Editing a nanobody against an Smr domain-containing protein

The target, an Smr domain-containing protein from a marine sediment metagenome: MISKDYHGYPLNDAIDDLNRIIGEVRMSGRAEYAEFITGFGVIRAAFFSALKTYGLNPSYKIGNEGIIIVVIE

The starting nanobody (VHH): QVQLVETGGGLVQAGGSLRLSCAASGNVYIIRTMGWFRQAPGKQRELVAAILEGVITFYADSVKGRFTISRDNTKGSVYLQMNSLKPEDTAVYYCAAPRKGGGGGRTQYWGRGTQVTVSS

In silico complex, binder last:
């Protein structure tokens, strides 16, 4: 399981880190459950859009929609 | 099914540059992500760089700003431009690609490797 908090990140740094995580998981040849703590602003919107572009199925965590959940593969 | 062949390795002085190439053949349409690993003697293999969906790149911190991965979209070949080389970059470099399959866990394709040696 991957869990990461992007509080305090500039948007471009957060997106770079997301791309790194996707790349590392895909190159490992395994699937991983991930929770991305993004808050309710531009990082959340950008992450949701980027994950959909990767062909993944993100959703918001029940009870805390500042967290995006996804299985990365 | 898919074969990966690395070229471009060699001996170079510190501060120099090399460009590695990875030629892919076979059923290349099942490959969405390609990358480079390296393994120095006595060390574990490490991921150096990858290109995802043909366009999105990432790099290990140790090579960021010095290495550039790119892809020839027409041939599916992948390149690693290595600049400002250091002796610590000395390793066998492997091209690799995970294949997309059903469920979790995916078979990866690997090249044979190409030696890069950076002398001081």
């Amino acid at each position: 399981m991957i869990s990461k908090d992007y509080h305090g990140y500039p948007l471009n740094d957060a997106i770079d880190d997301l791309n790194r995580i996707i790349g590392e998981v895909r190159m490992s040849g395994r699937a991983e459950y991930a929770e991305f703590i993004t808050g309710f602003g531009v990082i959340r919107a950008a992450f949701f859009s980027a994950l959909k572009t990767y062909g993944l199925n993100p959703s918001y965590k029940i009870g805390n929609e500042g967290i995006i959940i996804v299985v990365i593969e | 099914q898919v074969q990966l062949v690395e070229t471009g390795g060699g001996l170079v002085q510190a501060g120099g540059s090399l460009r590695l190439s990875c030629a892919a053949s076979g059923n290349v349409y099942i490959i969405r992500t390609m990358g480079w690993f390296r393994q120095a003697p006595g060390k574990q293999r490490e991921l150096v760089a990858a290109i995802l969906e043909g366009v999105i790149t990432f790099y290990a911190d140790s090579v960021k700003g010095r290495f550039t991965i790119s892809r020839d979209n027409t041939k599916g070949s992948v390149y690693l431009q290595m600049n400002s080389l250091k002796p610590e970059d000395t390793a066998v470099y492997y091209c690799a690609a995970p294949r997309k399959g059903g469920g979790g866990g995916r078979t990866q394709y690997w090249g044979r490797g190409t030696q890069v040696t950076v002398s001081s």

The site was mostly helical. It comprised a stretch of the target running from Asn19 through Gly23 and Arg26 to Met27, with Thr53 and Tyr54 nearby and Gly29 and Glu73 in loops. The nanobody surrounded target Met27 with Thr33 of CDR1, Ala50 of CDR2, Pro98 of CDR3 and framework residues Phe37 and Leu47. Numbering is sequential along each chain and follows no antibody scheme.

All structures and effects on binding here were computed, not measured, and may be mistaken. Each step edited the running best, initially the starting nanobody, and was compared with it.

Step 1 was M34L+G35S+L52Q+R106K. Binder Met34 and Gly35 had only grazed target Met27, Leu52 had rested against Ile22, Gly23 and Tyr54, and Arg106 had made a backbone hydrogen bond with Gly29 and a salt bridge with Glu73. The variant ranked worse and could not be placed reliably on the target. A polar glutamine may have suited the largely nonpolar patch under position 52 poorly, but no edit was isolated.

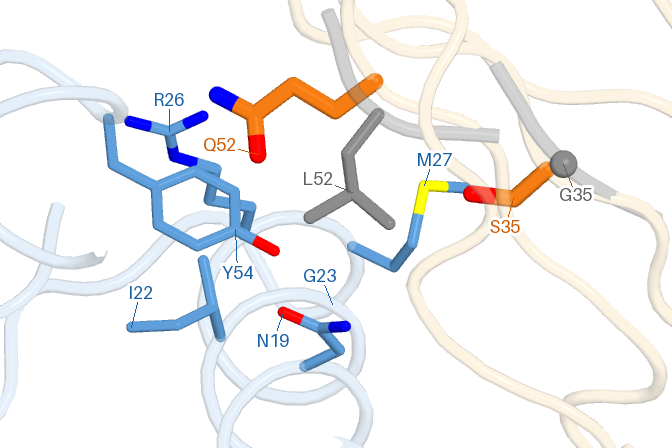
L52Q and G35S, overlaid on the earlier pose near target Ile22, Gly23, Met27 and Tyr54, with old side chains gray, new ones orange and target residues blue. Only one of the repeated predictions is pictured each time, with dashes for its possible hydrogen bonds; a bond that most other predictions lack is treated as absent in the text.

Step 2, G35D+I56V+A96K+R106Q, replaced binder Gly35 and Ala96 at the fringe of target Met27, Ile56 against Asn19 and Tyr54, and Arg106 beside Gly29 and Glu73. Predicted binding was reduced, and the pose was uncertain. Plausible causes included placing charges near a hydrophobic methionine and removing the charge that had paired with Glu73.

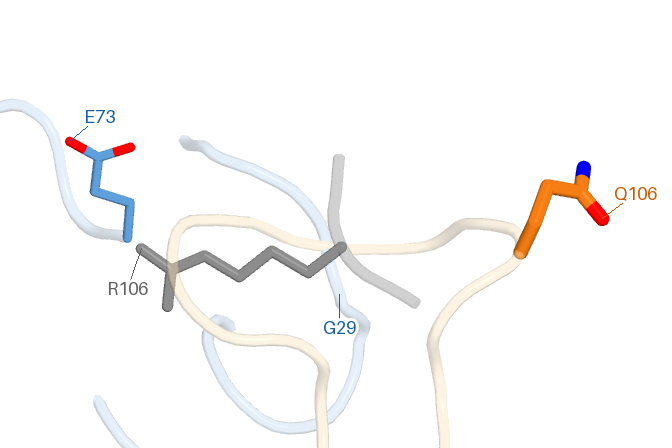
R106Q, overlaid on the earlier pose beside target Gly29 and Glu73.

Step 3 was T33H+L52F+G54D+Q108R. Binder Thr33 had touched target Met27, Leu52 had covered Ile22, Gly23 and Tyr54, Gly54 had lacked a steady partner, and Gln108 had hydrogen bonded to the Met27 backbone. The variant came out far ahead in the prediction and became the running best.

The pose shifted. His33 lay against target Arg26, Phe52 spanned Gly23, Arg26, Met27 and Tyr54, and Asp54 took over the salt bridge to Arg26 from binder Glu53. Arg108 kept the backbone hydrogen bond and also reached Ser28. Elsewhere, binder Leu47 gained target Gly23, Thr107 gained Gly29, Ile56 exchanged Asn19 for Thr53, and Glu53 left Tyr54. Because glycine has no side chain, Gly23 probably left room for a broad ring to lie close to the helix, although the gain belonged to the four edits together.

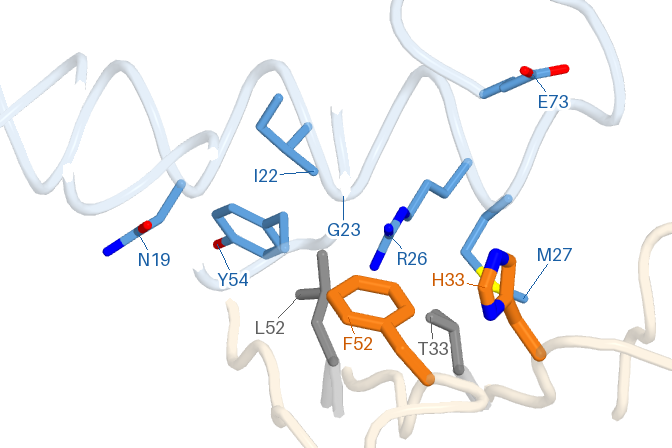
L52F and T33H with target Gly23, Arg26, Met27 and Tyr54.

Step 4 combined G35D+F52I+D54E+F58W. Binder Gly35 had sat at the edge of target Met27, Phe52 across the patch around Gly23, Asp54 against Arg26, and Phe58 against Asn19 and Arg20. This set was predicted to destabilize the complex greatly, and no dependable pose emerged. Even edits that preserve hydrophobicity or charge alter shape and reach, which may have mattered here, as may the new charge at position 35.

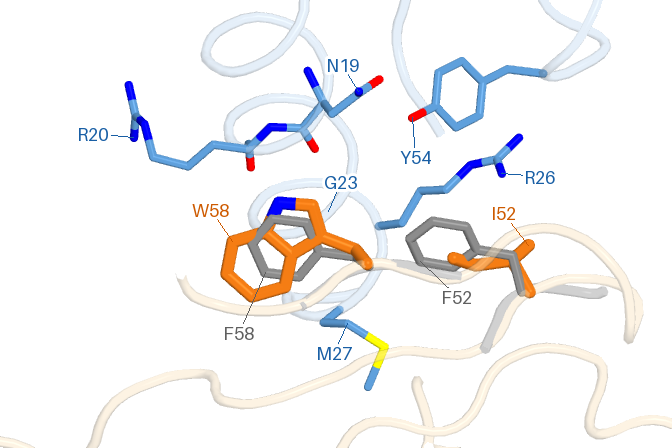
F52I and F58W, overlaid on the earlier pose near target Asn19, Arg20, Gly23 and Tyr54.

Step 5 made R106K alone, at a CDR3 position that no longer had a steady target contact. Predicted binding was essentially unchanged, and the edit was not kept. Lysine found no partner either, so one free positive side chain apparently served as well as another.

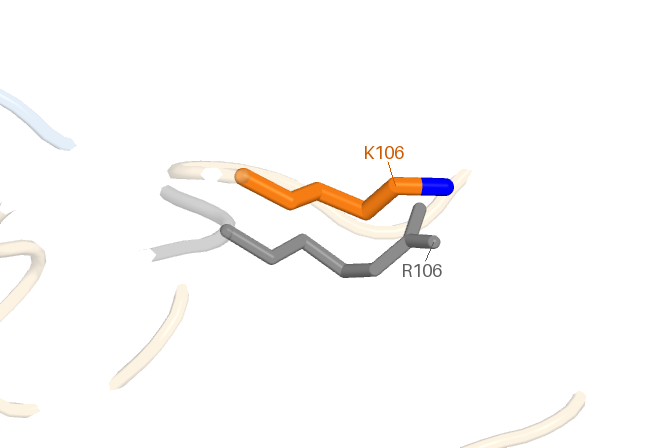
R106K, with no target residue close enough to be drawn.

In step 6, I56S+F58Y+P98Y+R108Y, binder Ile56 had touched target Thr53 and Tyr54, Phe58 had touched Asn19 and Arg20, Pro98 had met Met27, and Arg108 had engaged Ser28 and the Met27 backbone. The design ranked far worse, with no trustworthy placement. Serine offered less nonpolar surface than isoleucine, and the CDR3 tyrosines may have crowded Met27, but their effects could not be separated.

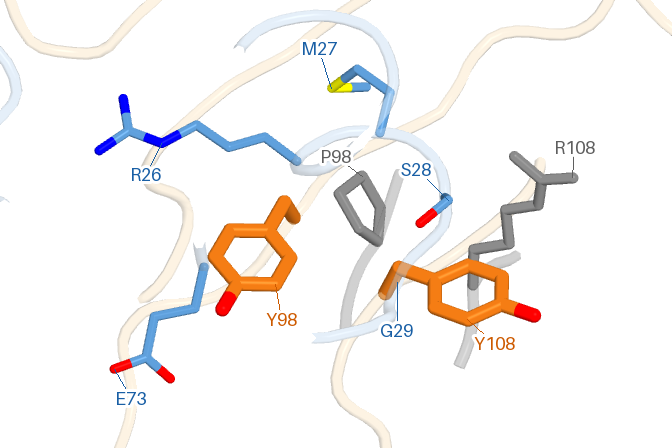
R108Y and P98Y near target Arg26, Met27, Ser28 and Gly29.

Step 7 was H33E, replacing the CDR1 ring that lay against target Arg26. The edit was predicted to impair binding severely, and the model lost a clear pose. An acid beside an arginine might have seemed attractive, but binder Asp54 already paired with Arg26. Glutamate may have added unwelcome charge close to that aspartate while giving up the histidine's flat surface.

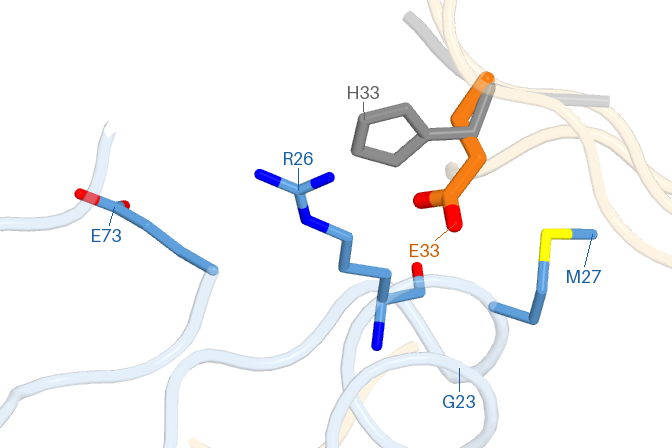
H33E, overlaid on the earlier pose near target Arg26, Met27 and Glu73.

Step 8 was R32K+M34Q+F52I+F58L. Binder Arg32 and Met34 had brushed target Glu73 and Met27 respectively, Phe52 had stretched from Met27 to Tyr54, and Phe58 had met Asn19 and Arg20. The variant fell far behind in the prediction. Lys32 had no steady partner, Gln34 remained marginal, Ile52 no longer reached Tyr54, and Leu58 touched Gly23 instead. The salt bridge to Arg26 passed from binder Asp54 back to Glu53, while Leu47 lost Gly23 and Ile56 lost Thr53. The smaller CDR2 side chains may have undone the fit reached in step 3.

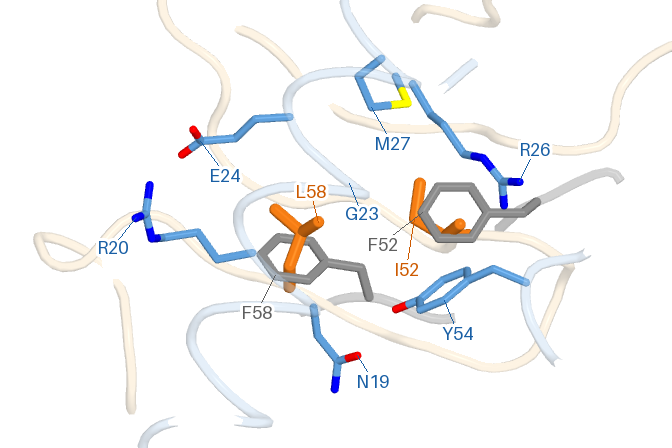
F52I and F58L with target Asn19, Arg20, Gly23, Met27 and Tyr54.

Step 9, R32V+G35F+I56P+R108H, changed binder Arg32 and Gly35, which had skimmed target Glu73 and Met27, along with Ile56 at Thr53 and Tyr54, and Arg108 at Met27 and Ser28. Predicted binding was greatly reduced, and the arrangement of the complex was unresolved. Phenylalanine may not have fitted where glycine had been, and proline could have distorted CDR2, among other possibilities.

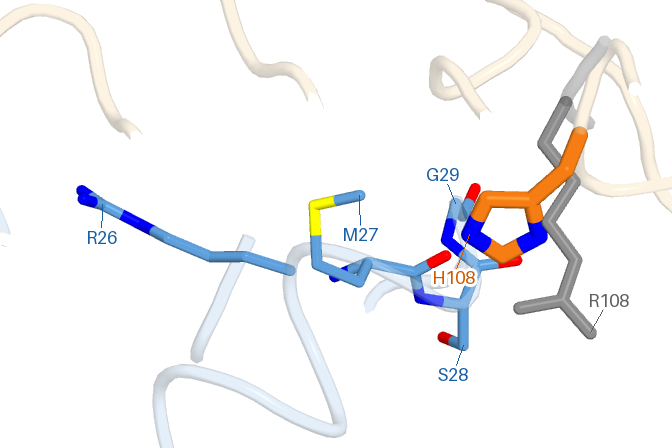
R108H, overlaid on the earlier pose near target Met27, Ser28 and Gly29.

Step 10 was T107A, shortening a CDR3 residue that touched target Gly29. It ranked worse. Alanine still touched Gly29, so the contacts did not explain the decline, though threonine's hydroxyl or branched shape may have helped beside the exposed loop backbone.

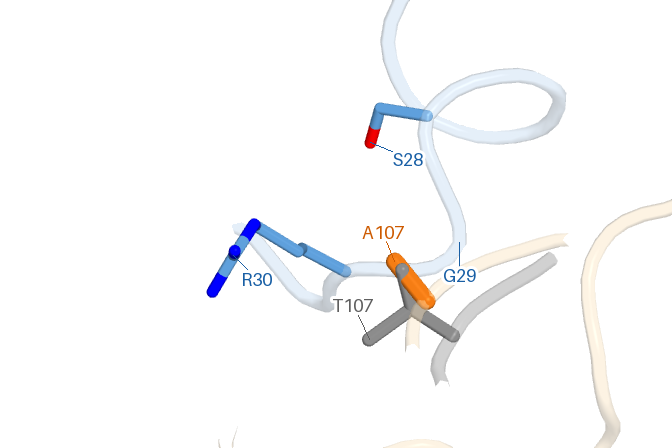
T107A with target Ser28, Gly29 and Arg30.

Step 11 was P98V, at a CDR3 position that lay against target Met27. Predicted binding was improved, and this variant became the running best. Valine kept Met27 and also touched Gly29. Its compact, branched side chain probably filled the space at the helix end better, and removing the proline ring may have let the loop settle. In this model, binder Arg32 also formed a salt bridge with target Glu73.

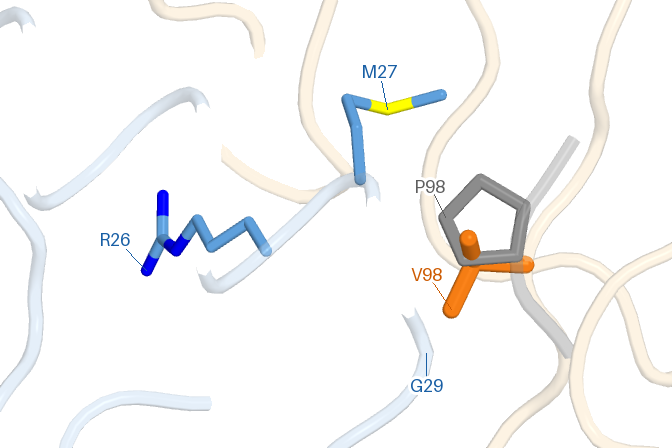
P98V with target Arg26, Met27 and Gly29.

Step 12 brought together R32K+M34G+I56L+R108I. Binder Arg32 had paired with target Glu73, Met34 had grazed Met27, Ile56 had touched Thr53 and Tyr54, and Arg108 had hydrogen bonded to the Met27 backbone. The prediction put the variant far behind. Lys32 lost the salt bridge, Ile108 lost the hydrogen bond, Gly34 stayed marginal, and Leu56 lay against Asn19, Ile22 and Tyr54. Binder Phe52 also left Tyr54. New contacts from binder Val55 to target Thr53 and from Arg106 to Gly29 and Glu73 apparently could not offset the losses.

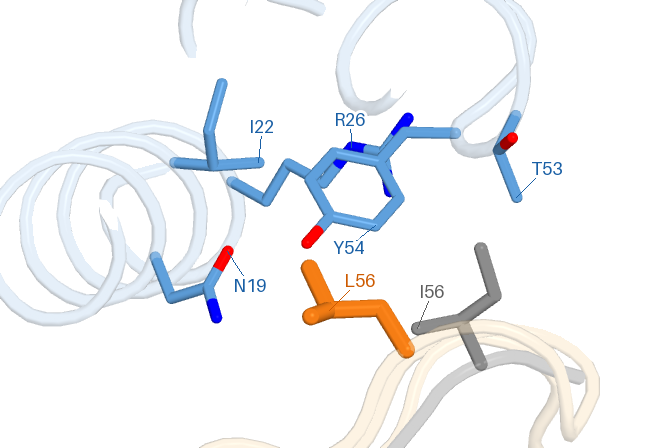
I56L with target Asn19, Ile22, Thr53 and Tyr54.

Step 13 repeated R106K, now alongside Val98, with binder Arg106 still lacking a steady contact. The variant ranked about the same and was set aside. Lysine again stayed clear of the target, which probably explained the indifference.

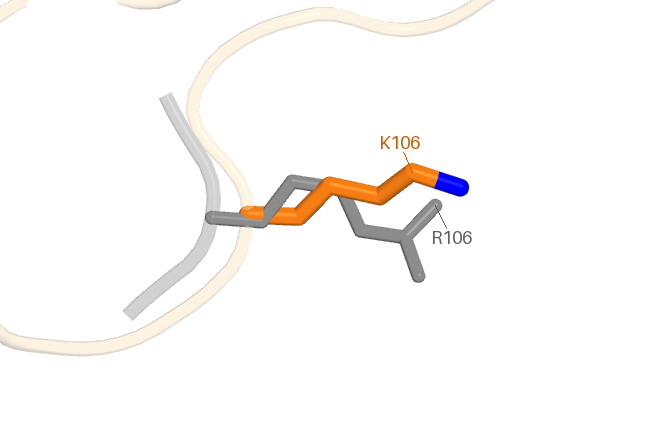
R106K, shown without target residues because none is near enough.

Step 14, G105K, altered the neighboring CDR3 glycine, which also had no regular partner. Predicted binding hardly changed, and the running best stayed in place. The lysine made no steady contact, suggesting room for a long side chain but nothing for it to grip.

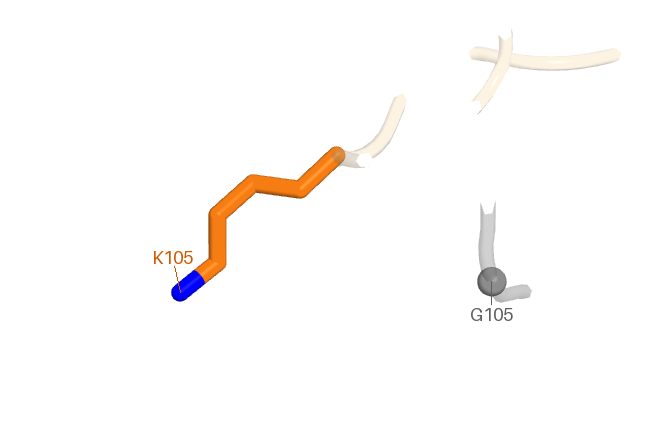
G105K, with the old binder overlaid on the new pose and no target residue within drawing range.

Step 15 was F58V, replacing the CDR2 ring that touched target Asn19 and Arg20. The variant came out level in the prediction and was not carried forward. Val58 touched Asn19 and Tyr54, while binder Phe52 traded Met27 for Ile22. The rearranged contacts seemed to compensate, so a ring was not required at position 58.

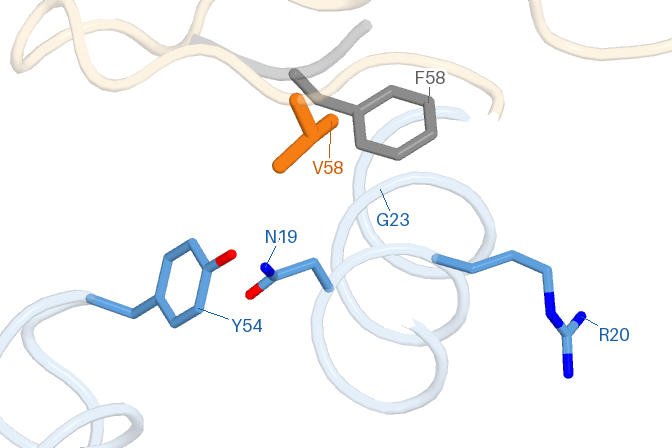
F58V with target Asn19, Arg20, Gly23 and Tyr54.

Step 16, A50L+F52G+D54H+I56K, fell entirely within CDR2. Binder Ala50 had touched target Met27, Phe52 had covered the Gly23 patch, Asp54 had paired with Arg26, and Ile56 had met Thr53 and Tyr54. The edits were predicted to destabilize the complex markedly, leaving no credible pose. Removing the ring and the acid together probably stripped away much of the loop's hold.

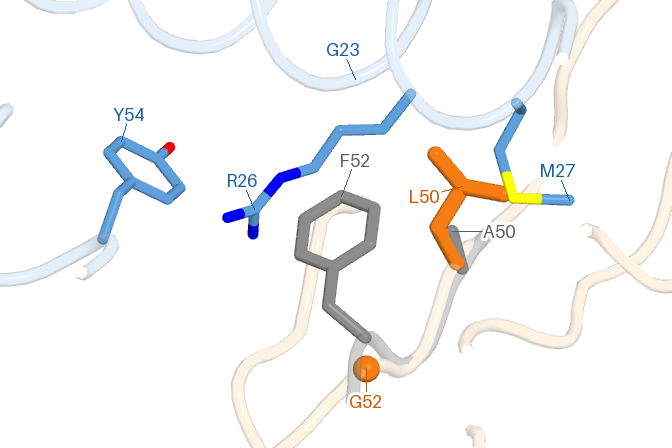
F52G and A50L, overlaid on the earlier pose near target Gly23, Arg26, Met27 and Tyr54.

Step 17 was V98G, removing the binder side chain that touched target Met27 and Gly29. It ranked far worse, and the model could not settle on a pose. Glycine probably left a gap and loosened CDR3. Since valine had also outranked proline, the position appeared to reward compact nonpolar bulk.

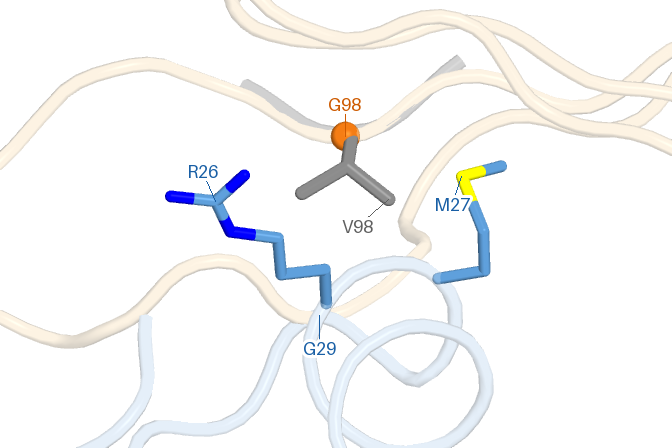
V98G, overlaid on the earlier pose near target Arg26, Met27 and Gly29.

Step 18 made G35R, where the binder's glycine had only just reached target Met27. Predicted binding was sharply reduced, with no reliable pose. A long, charged side chain probably intruded on the space that held Met27. The earlier variants with serine, aspartate or phenylalanine here had also fallen behind, though each carried other edits.

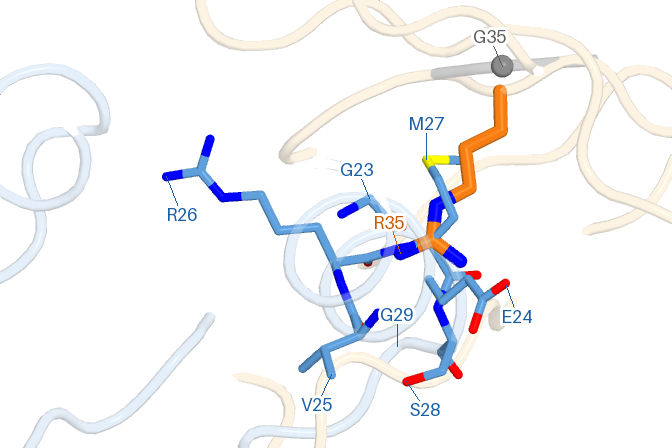
G35R, overlaid on the earlier pose near target Gly23, Glu24, Arg26 and Met27.

Step 19 was R108F. The binder's arginine had touched target Ser28 and hydrogen bonded to the Met27 backbone. The edit was predicted to impair binding greatly. Phenylalanine still touched both residues, and binder Phe58 gained Gly23, but the hydrogen bond was gone. Backbone carbonyls at the end of a helix lack their usual helical partners, so a donor probably served this spot better than a nonpolar ring.

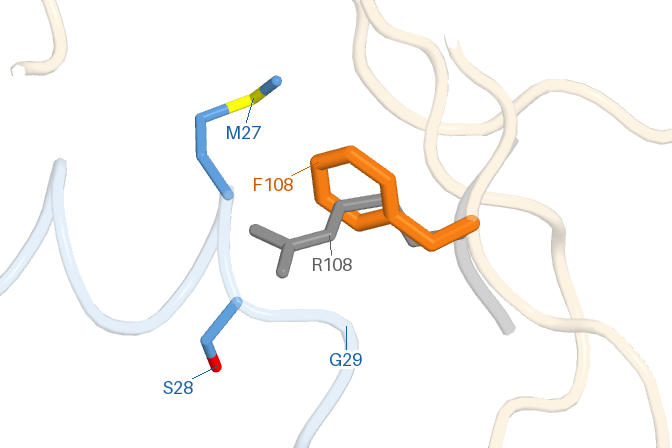
R108F with target Met27, Ser28 and Gly29.

The best design overall came from step 11 and carried T33H+L52F+G54D+P98V+Q108R. It ranked far better than the starting nanobody, although confidence in its predicted interface was only moderate.

Its sequence was: QVQLVETGGGLVQAGGSLRLSCAASGNVYIIRHMGWFRQAPGKQRELVAAIFEDVITFYADSVKGRFTISRDNTKGSVYLQMNSLKPEDTAVYYCAAVRKGGGGGRTRYWGRGTQVTVSS

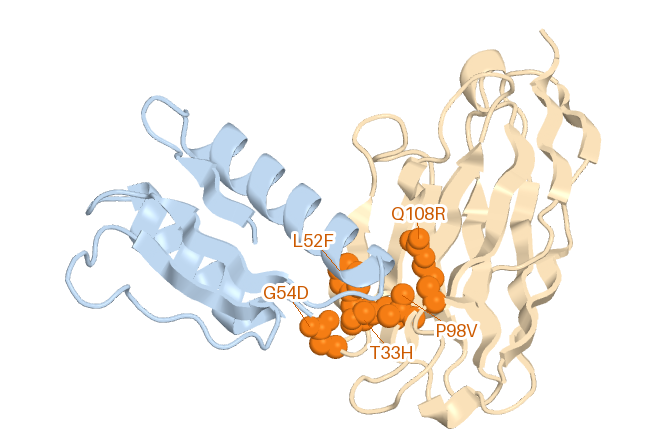
The whole final complex, with the target pale blue, the binder pale orange and side chains that differ from the start as orange spheres.

Against this target, the predictions favored a close, nonpolar enclosure for Met27, formed by binder Phe37, Leu47, Ala50, Phe52 and Val98, with position 35 left as glycine. They favored a ring at 52 reaching over target Gly23 to Tyr54, isoleucine at 56 beside Thr53 and Tyr54, and both histidine at 33 and aspartate at 54 against Arg26. The preferences at 52, 54 and 56 rested only on combined edits.

Around the helix end, the predictions favored polar partners: arginine at binder position 108 for the target's Met27 backbone, threonine at 107, which hydrogen bonded to the Gly29 backbone in the final model, and, less certainly, arginine at 32 for Glu73. Valine was tolerated at 58, and lysine at 105 or 106. The changes to avoid, according to the predictions, were glutamate at 33, a bulky charged residue at 35, loss of the side chain at 98, trimming 107 to alanine, and a nonpolar replacement for the hydrogen bond donor at 108.